Scientist: The target is a bacterial DNA-binding protein, or one domain of it: MNKLRVVIDTNILVSSILIQSSLPDIAFKAARKNGIILLSDVTSQELQEVLTRSKFDQYISLDIRYQFLTKIKLESEQIFISELIKECRDPKDNKFLEVAVNGNATYIITGDKDLLELHPFRGISILTPRQFLELIGEAQP
The starting binder is this nanobody: QVQLQESGGGLVQAGGSLRLSCAASGSIAGANKMTWYRQAPGKQREWVATMFSDGLLQYASSVEGRFTLSRDNAKNTVYLQMNSLKPEDTAVYYCNLVIRVNMYWGQGTQVTVSS

Predicted starting complex, target first:
Amino acid sequence: MNKLRVVIDTNILVSSILIQSSLPDIAFKAARKNGIILLSDVTSQELQEVLTRSKFDQYISLDIRYQFLTKIKLESEQIFISELIKECRDPKDNKFLEVAVNGNATYIITGDKDLLELHPFRGISILTPRQFLELIGEAQP
Amino acid sequence: QVQLQESGGGLVQAGGSLRLSCAASGSIAGANKMTWYRQAPGKQREWVATMFSDGLLQYASSVEGRFTLSRDNAKNTVYLQMNSLKPEDTAVYYCNLVIRVNMYWGQGTQVTVSS
Repeated sequence: MNKLRVVIDTNILVSSILIQSSLPDIAFKAARKNGIILLSDVTSQELQEVLTRSKFDQYISLDIRYQFLTKIKLESEQIFISELIKECRDPKDNKFLEVAVNGNATYIITGDKDLLELHPFRGISILTPRQFLELIGEAQP
Repeated sequence: QVQLQESGGGLVQAGGSLRLSCAASGSIAGANKMTWYRQAPGKQREWVATMFSDGLLQYASSVEGRFTLSRDNAKNTVYLQMNSLKPEDTAVYYCNLVIRVNMYWGQGTQVTVSS
């Protein structure tokens, strides 16, 4: 039985842990429930770097943020990047396309307009959290 | 549960044509997308073409202009018309269907293109 294969933009994951029941949080939970989240070394390192910034100390303790990092890395599939991608105006965003192409992703979930404008990319759907939830039938009124 | 069955593969000489079928055991009308992949021996699985729910079609650059997707909703079947076949098109072709939260795969059909 194959599940959906989902790449999630770092900012969506950060928003998910910061704001419970937000669209990013609901989309992240739906992706975990119905599929497997894909990570590369580069996207894993970015998530850890961003989420451990001290500015988040006032919202969520560092211990809880590390627990989240550990859990997501354990539950995710690690993707080895063999094909590099150069499509985004901001080269830093190419890493999500690379994970998705090399990992045969079904979806990329992002709020980044540069990524969204590439939708669809090689059969991969690039969607906002709202669009993803609507498409998989998890959107609620 | 939807089951997918690919058919239409076989042995063909270079320059020839084949039409692959992917027959679903249930309705494909609600599908988010249907995709053909292929895998040659010893190689990673390669994306070939996708039909999206809004009718948009995408093709890999290696097959664009030679392969055409179509569907017959009454038969719950998606087709891949493969023209001007080359030896490098030799692979097992797999159909993939995404409906909401579920992803389904067929067992594959062999395409062999001889020079």

Colleague: All structures and binding changes here are computed predictions, not measurements.

Scientist: Numbering sequentially along each chain, would the binder mutation Val101Trp disrupt binding?

Colleague: No, it enhances predicted binding. In CDR3, valine rests against target Asn34 and Ile136. Tryptophan also reaches Leu4, Ala30, Ala31, Gly35 and Phe132, and its backbone hydrogen-bonds to Leu4's. The broad ring probably fills a mostly nonpolar hollow between helices and strands. This becomes the incumbent, the design that further mutations build on.

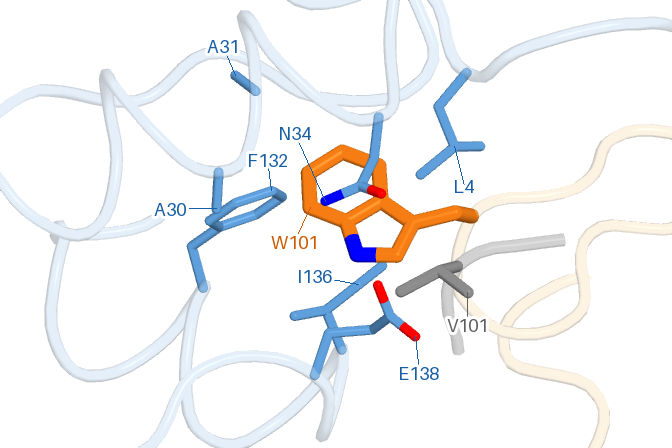
Val101Trp, with the old side chain gray, the new one orange, and target residues including Leu4, Phe132 and Ile136 blue. Dashes in these pictures mark polar contacts in a single prediction; a bond that most other predictions lack is treated as absent in the text.

Scientist: Help me understand how Gln58Glu affects recognition.

Colleague: Predicted recognition suffers badly. This CDR2 glutamine hydrogen-bonds to the target backbone at Pro120, Arg122 and Gly123. Glutamate cannot donate such bonds, which may matter, but the variant cannot be placed reliably.

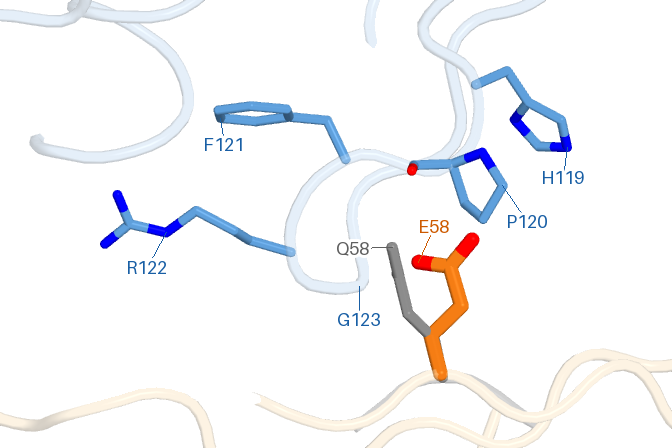
Gln58Glu laid onto the earlier pose, near target Pro120, Arg122 and Gly123.

Scientist: Does Asn32Phe favour or disfavour binding?

Colleague: It disfavours predicted binding. The CDR1 asparagine grazes target Tyr107 and Leu135, while phenylalanine lies against Leu135 and Ile136. That nonpolar pairing looks reasonable, so the contacts leave the loss unexplained.

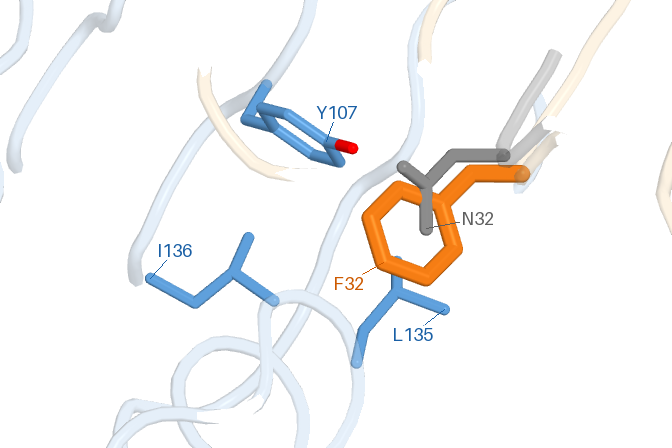
Asn32Phe beside target Tyr107, Leu135 and Ile136.

Scientist: Would Gln58Glu, Ile99Leu and Trp101Val together disrupt binding?

Colleague: No, modelled binding looks undisturbed, and the incumbent stays. Glu58 hydrogen-bonds to the target backbone at Arg122 and Gly123, binder position 99 has no lasting contact, and Val101 keeps only target Asn34. Given the earlier trials, this tolerance is puzzling; the effects apparently do not simply add.

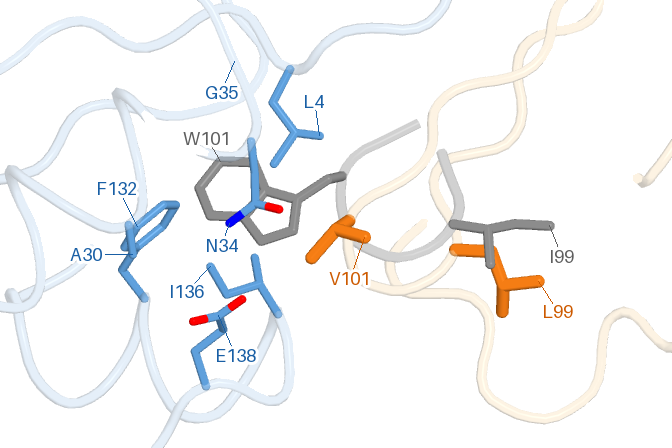
Trp101Val and Ile99Leu, with target Leu4, Asn34 and Ile136.

Scientist: What do Asn32Phe, Gln58Thr and Arg100Ala do to recognition?

Colleague: Predicted recognition suffers greatly, leaving no dependable pose. The incumbent's Asn32 and CDR3 Arg100 only brush the target, whereas Gln58 bonds to its backbone. Threonine may be too short for that, but the blame cannot be separated.

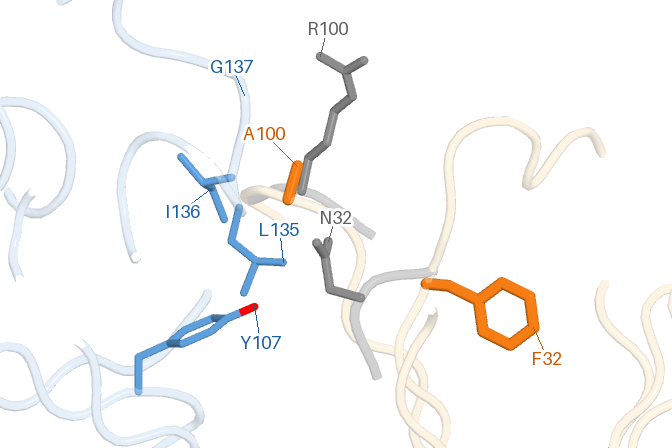
Arg100Ala and Asn32Phe laid onto the earlier pose, near target Tyr107, Leu135 and Ile136.

Scientist: Comment on whether Phe52Ala, Arg100Tyr and Trp101Asn favour or disfavour binding.

Colleague: They strongly disfavour predicted binding, and the new contacts are uncertain. The binder loses both the CDR2 ring covering target Pro120 and Gly123 and the tryptophan in the hollow. Lost packing is a plausible cause, though Tyr100 may contribute.

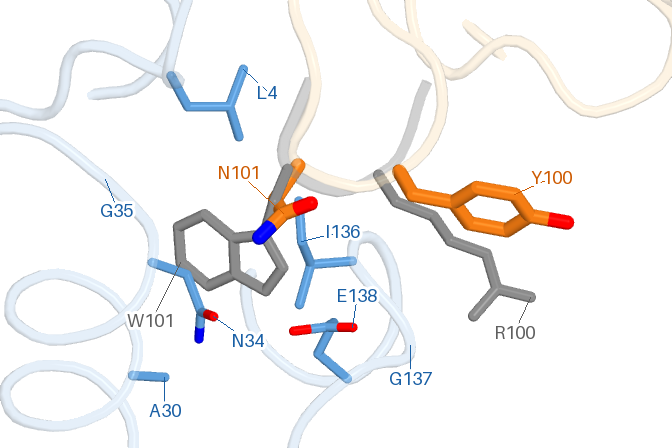
Trp101Asn and Arg100Tyr laid onto the earlier pose, near target Leu4, Asn34 and Ile136.

Scientist: Would Met103Thr disrupt binding?

Colleague: Yes, predicted binding is severely disrupted. This CDR3 methionine lies against target Asn2 and Arg5, with its backbone hydrogen-bonded to Asn2. Short, branched threonine might lose that reach or disturb the backbone, but there is no reliable pose to check.

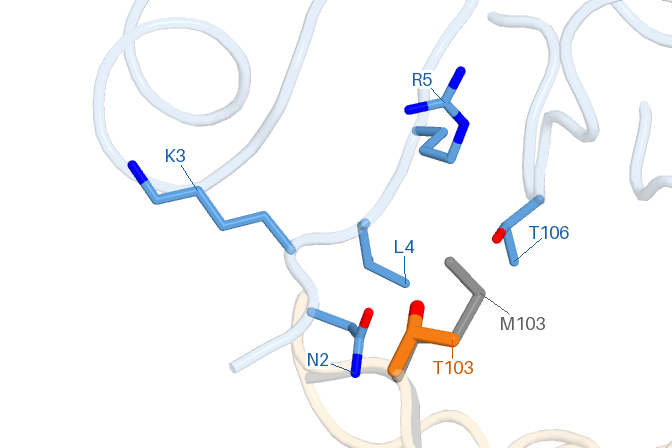
Met103Thr laid onto the earlier pose, near target Asn2 and Arg5.

Scientist: How does Asn102Asp affect recognition?

Colleague: Predicted recognition looks essentially the same. The CDR3 asparagine skims target Met1, Asn2 and Leu4, and aspartate skims only Asn2. Binder Trp101 loses its backbone bond to Leu4 without evident cost. The incumbent stays.

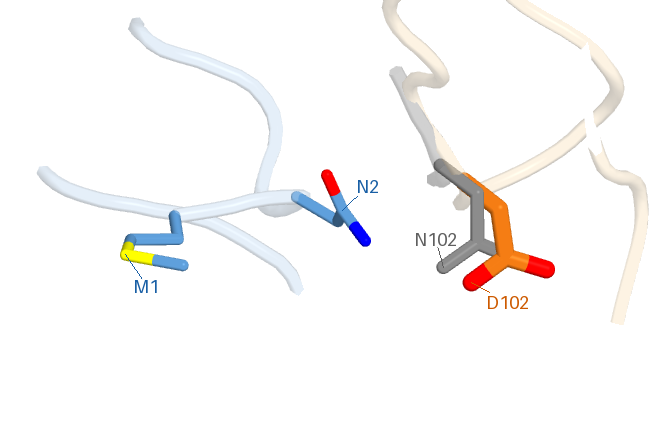
Asn102Asp beside target Met1 and Asn2.

Scientist: Do Ser53Arg, Leu56Phe and Asn102Met favour or disfavour binding?

Colleague: They favour predicted binding, and all three join the incumbent. In CDR2, position 53 still grazes target Leu135 and position 56 still meets Pro120. Met102 now stretches along target Met1, Asn2 and Lys3. That added packing may explain the gain, though it is not isolated.

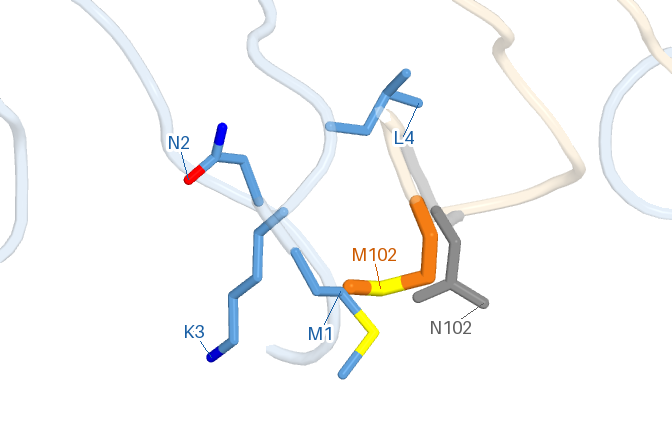
Asn102Met beside target Met1, Asn2, Lys3 and Leu4.

Scientist: Would Gly30Pro, Arg53Leu and Gln58Arg disrupt binding?

Colleague: Yes, modelled binding weakens. CDR1 position 30 remains without lasting contact, and position 53 still brushes target Leu135. Arg58 keeps the bond to target Pro120 but not Gly123, while binder Lys33 and Trp101 lose bonds to target Ser125 and Leu4, respectively. Those losses may outweigh new contacts elsewhere.

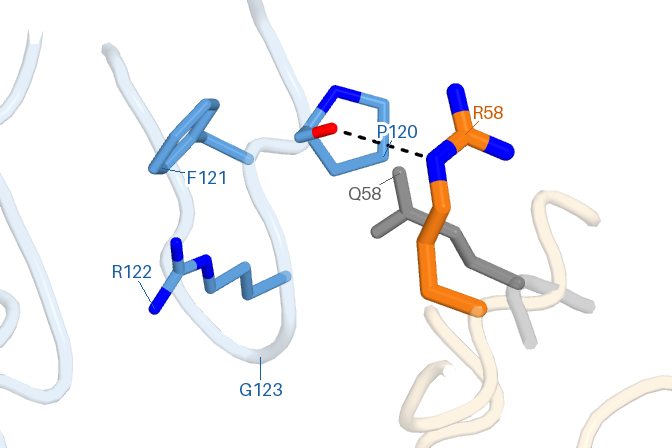
Gln58Arg beside target Pro120, Arg122 and Gly123.

Scientist: How does Gln58Glu alone affect recognition in this incumbent?

Colleague: Predicted recognition suffers. The binder sits differently, with Glu58 forming a salt bridge to target Arg32 in place of glutamine's bonds to Pro120 and Gly123. A new charge pair need not mean a better interface.

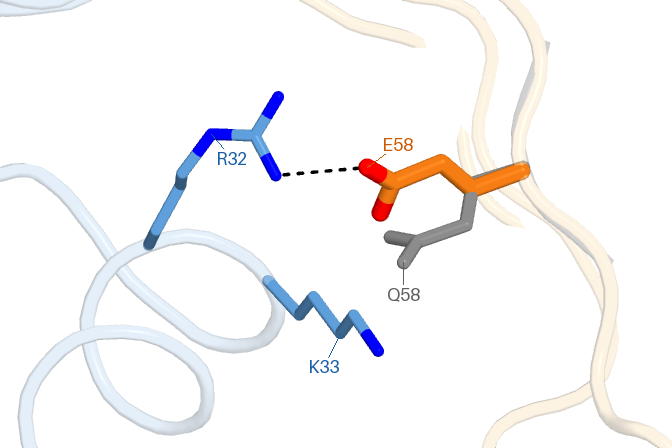
Gln58Glu with the old binder laid onto the new pose, near target Arg32 and Lys33.

Scientist: Does Trp101Val alone favour or disfavour binding?

Colleague: It disfavours predicted binding. Valine retains target Asn34 and Ile136 but gives up Leu4, Ala30, Ala31 and Phe132, supporting the idea that the hollow suits a large ring.

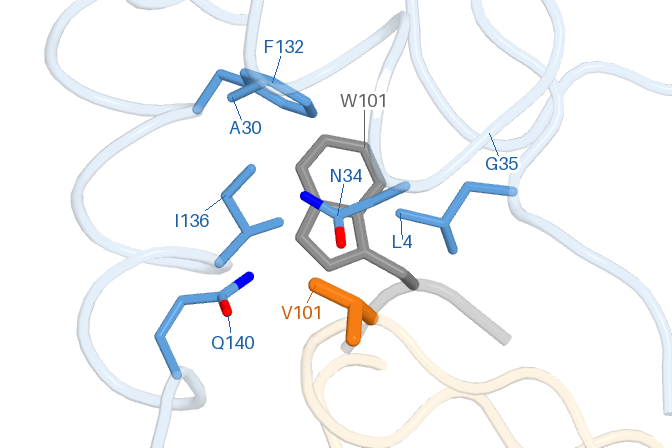
Trp101Val beside target Leu4, Ala30, Phe132 and Ile136.

Scientist: Would Ile99Leu disrupt binding?

Colleague: No, predicted binding looks undisturbed. Neither isomer steadily engages the target from this CDR3 position, and the incumbent stays.

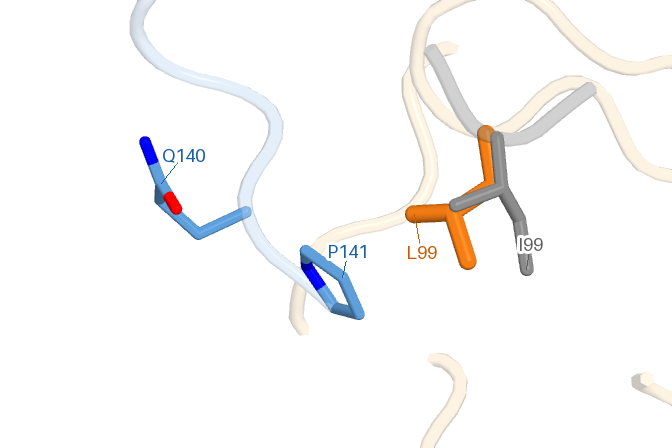
Ile99Leu with target Gln140 and Pro141.

Scientist: What does Ile99Val do to recognition?

Colleague: Modelled recognition is essentially unchanged, so Ile99 remains. The smaller valine also lacks a lasting contact. As with leucine, binder Asn32 gains a hydrogen bond to target Tyr107, without apparent benefit.

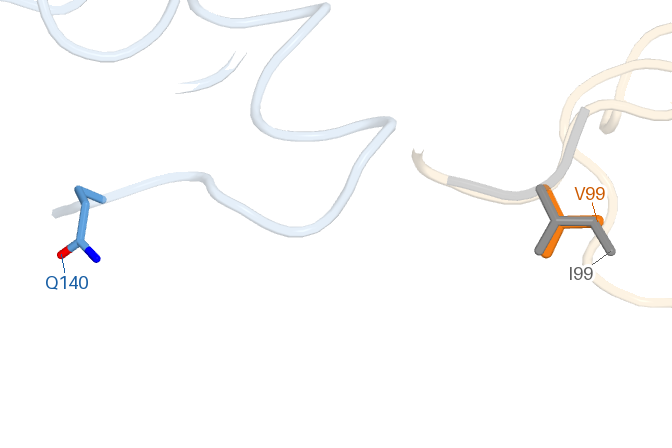
Ile99Val with target Gln140.

Scientist: Do Lys33Arg, Arg53Lys and Met103Glu favour or disfavour binding?

Colleague: They strongly disfavour predicted binding. In CDR1, Arg33 loses lysine's hydrogen bonds to target Thr106 and Ser125 and its contact with Tyr107. Position 53 loses its light touch on target Leu135. Glu103 keeps the backbone pairing with target Asn2 but sheds methionine's packing against Asn2, Leu4 and Arg5. Positions 33 and 103 seem the likelier causes.

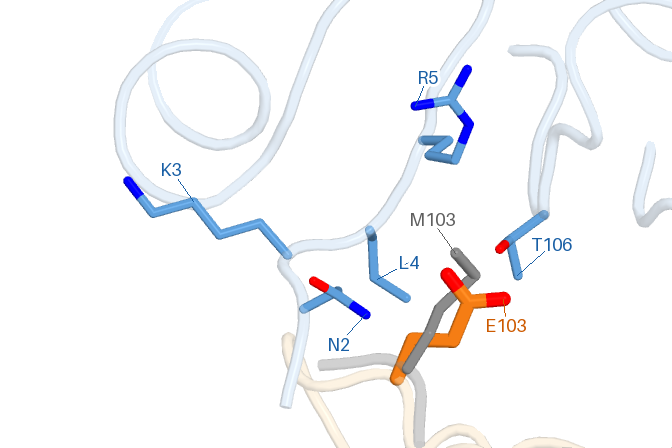
Met103Glu beside target Asn2, Leu4 and Arg5.

Scientist: Would Gly30Asn, Phe52His and Arg53Glu disrupt binding?

Colleague: No, they enhance predicted binding and enter the incumbent. Asn30 adds no steady contact, and His52 covers target Pro120 and Gly123 as phenylalanine did. Where arginine merely grazed the target, Glu53 hydrogen-bonds to Tyr107 and Ser125 and rests against Tyr107 and Leu135. A carboxylate suits those hydroxyls and may drive the gain, though no trial isolates it.

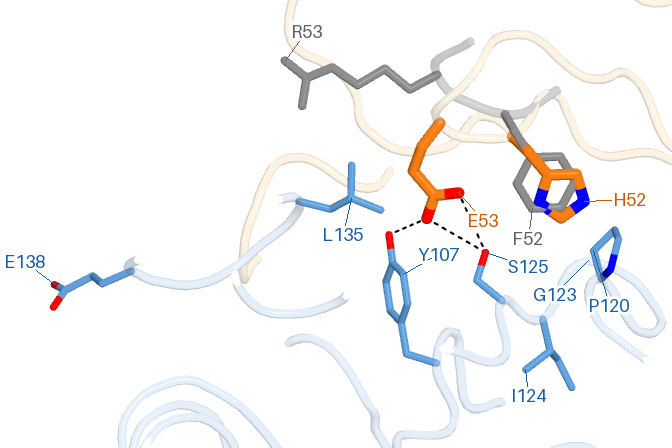
Phe52His and Arg53Glu beside target Tyr107, Pro120, Gly123 and Ser125.

Scientist: Which design is best overall?

Colleague: This incumbent, carrying Gly30Asn, Phe52His, Ser53Glu, Leu56Phe, Val101Trp and Asn102Met. Its interface is confidently modelled, and its predicted binding is far better than the starting design's. Its sequence is: QVQLQESGGGLVQAGGSLRLSCAASGSIANANKMTWYRQAPGKQREWVATMHEDGFLQYASSVEGRFTLSRDNAKNTVYLQMNSLKPEDTAVYYCNLVIRWMMYWGQGTQVTVSS

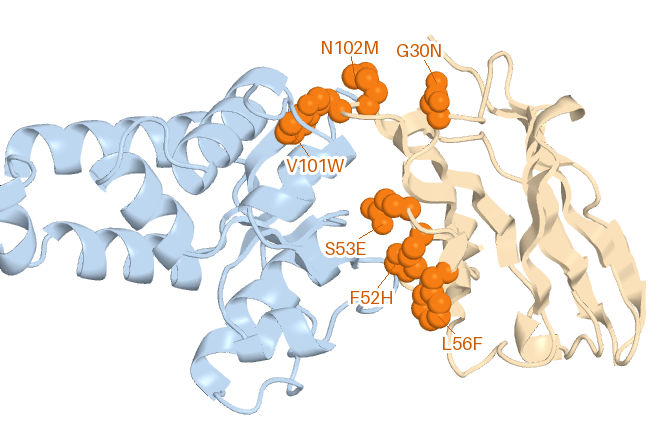
The final complex, with the target pale blue, the binder pale orange and side chains that differ from the start as orange spheres.

Scientist: What does this target want from a binder?

Colleague: In CDR3, the predictions favour tryptophan at 101, filling the hollow around target Leu4 and Phe132, and a long, nonpolar methionine at 103. Against the target loop from Pro120 to Gly123, they favour a neutral amide at binder position 58. Combined mutations more tentatively support lysine at 33, rings at 52 and 56, glutamate at 53 and methionine at 102. Position 99 tolerates similar aliphatic residues.

The predictions argue against shrinking 101, threonine at 103, phenylalanine at 32 and a charge at 58, although one combination tolerates both Val101 and Glu58.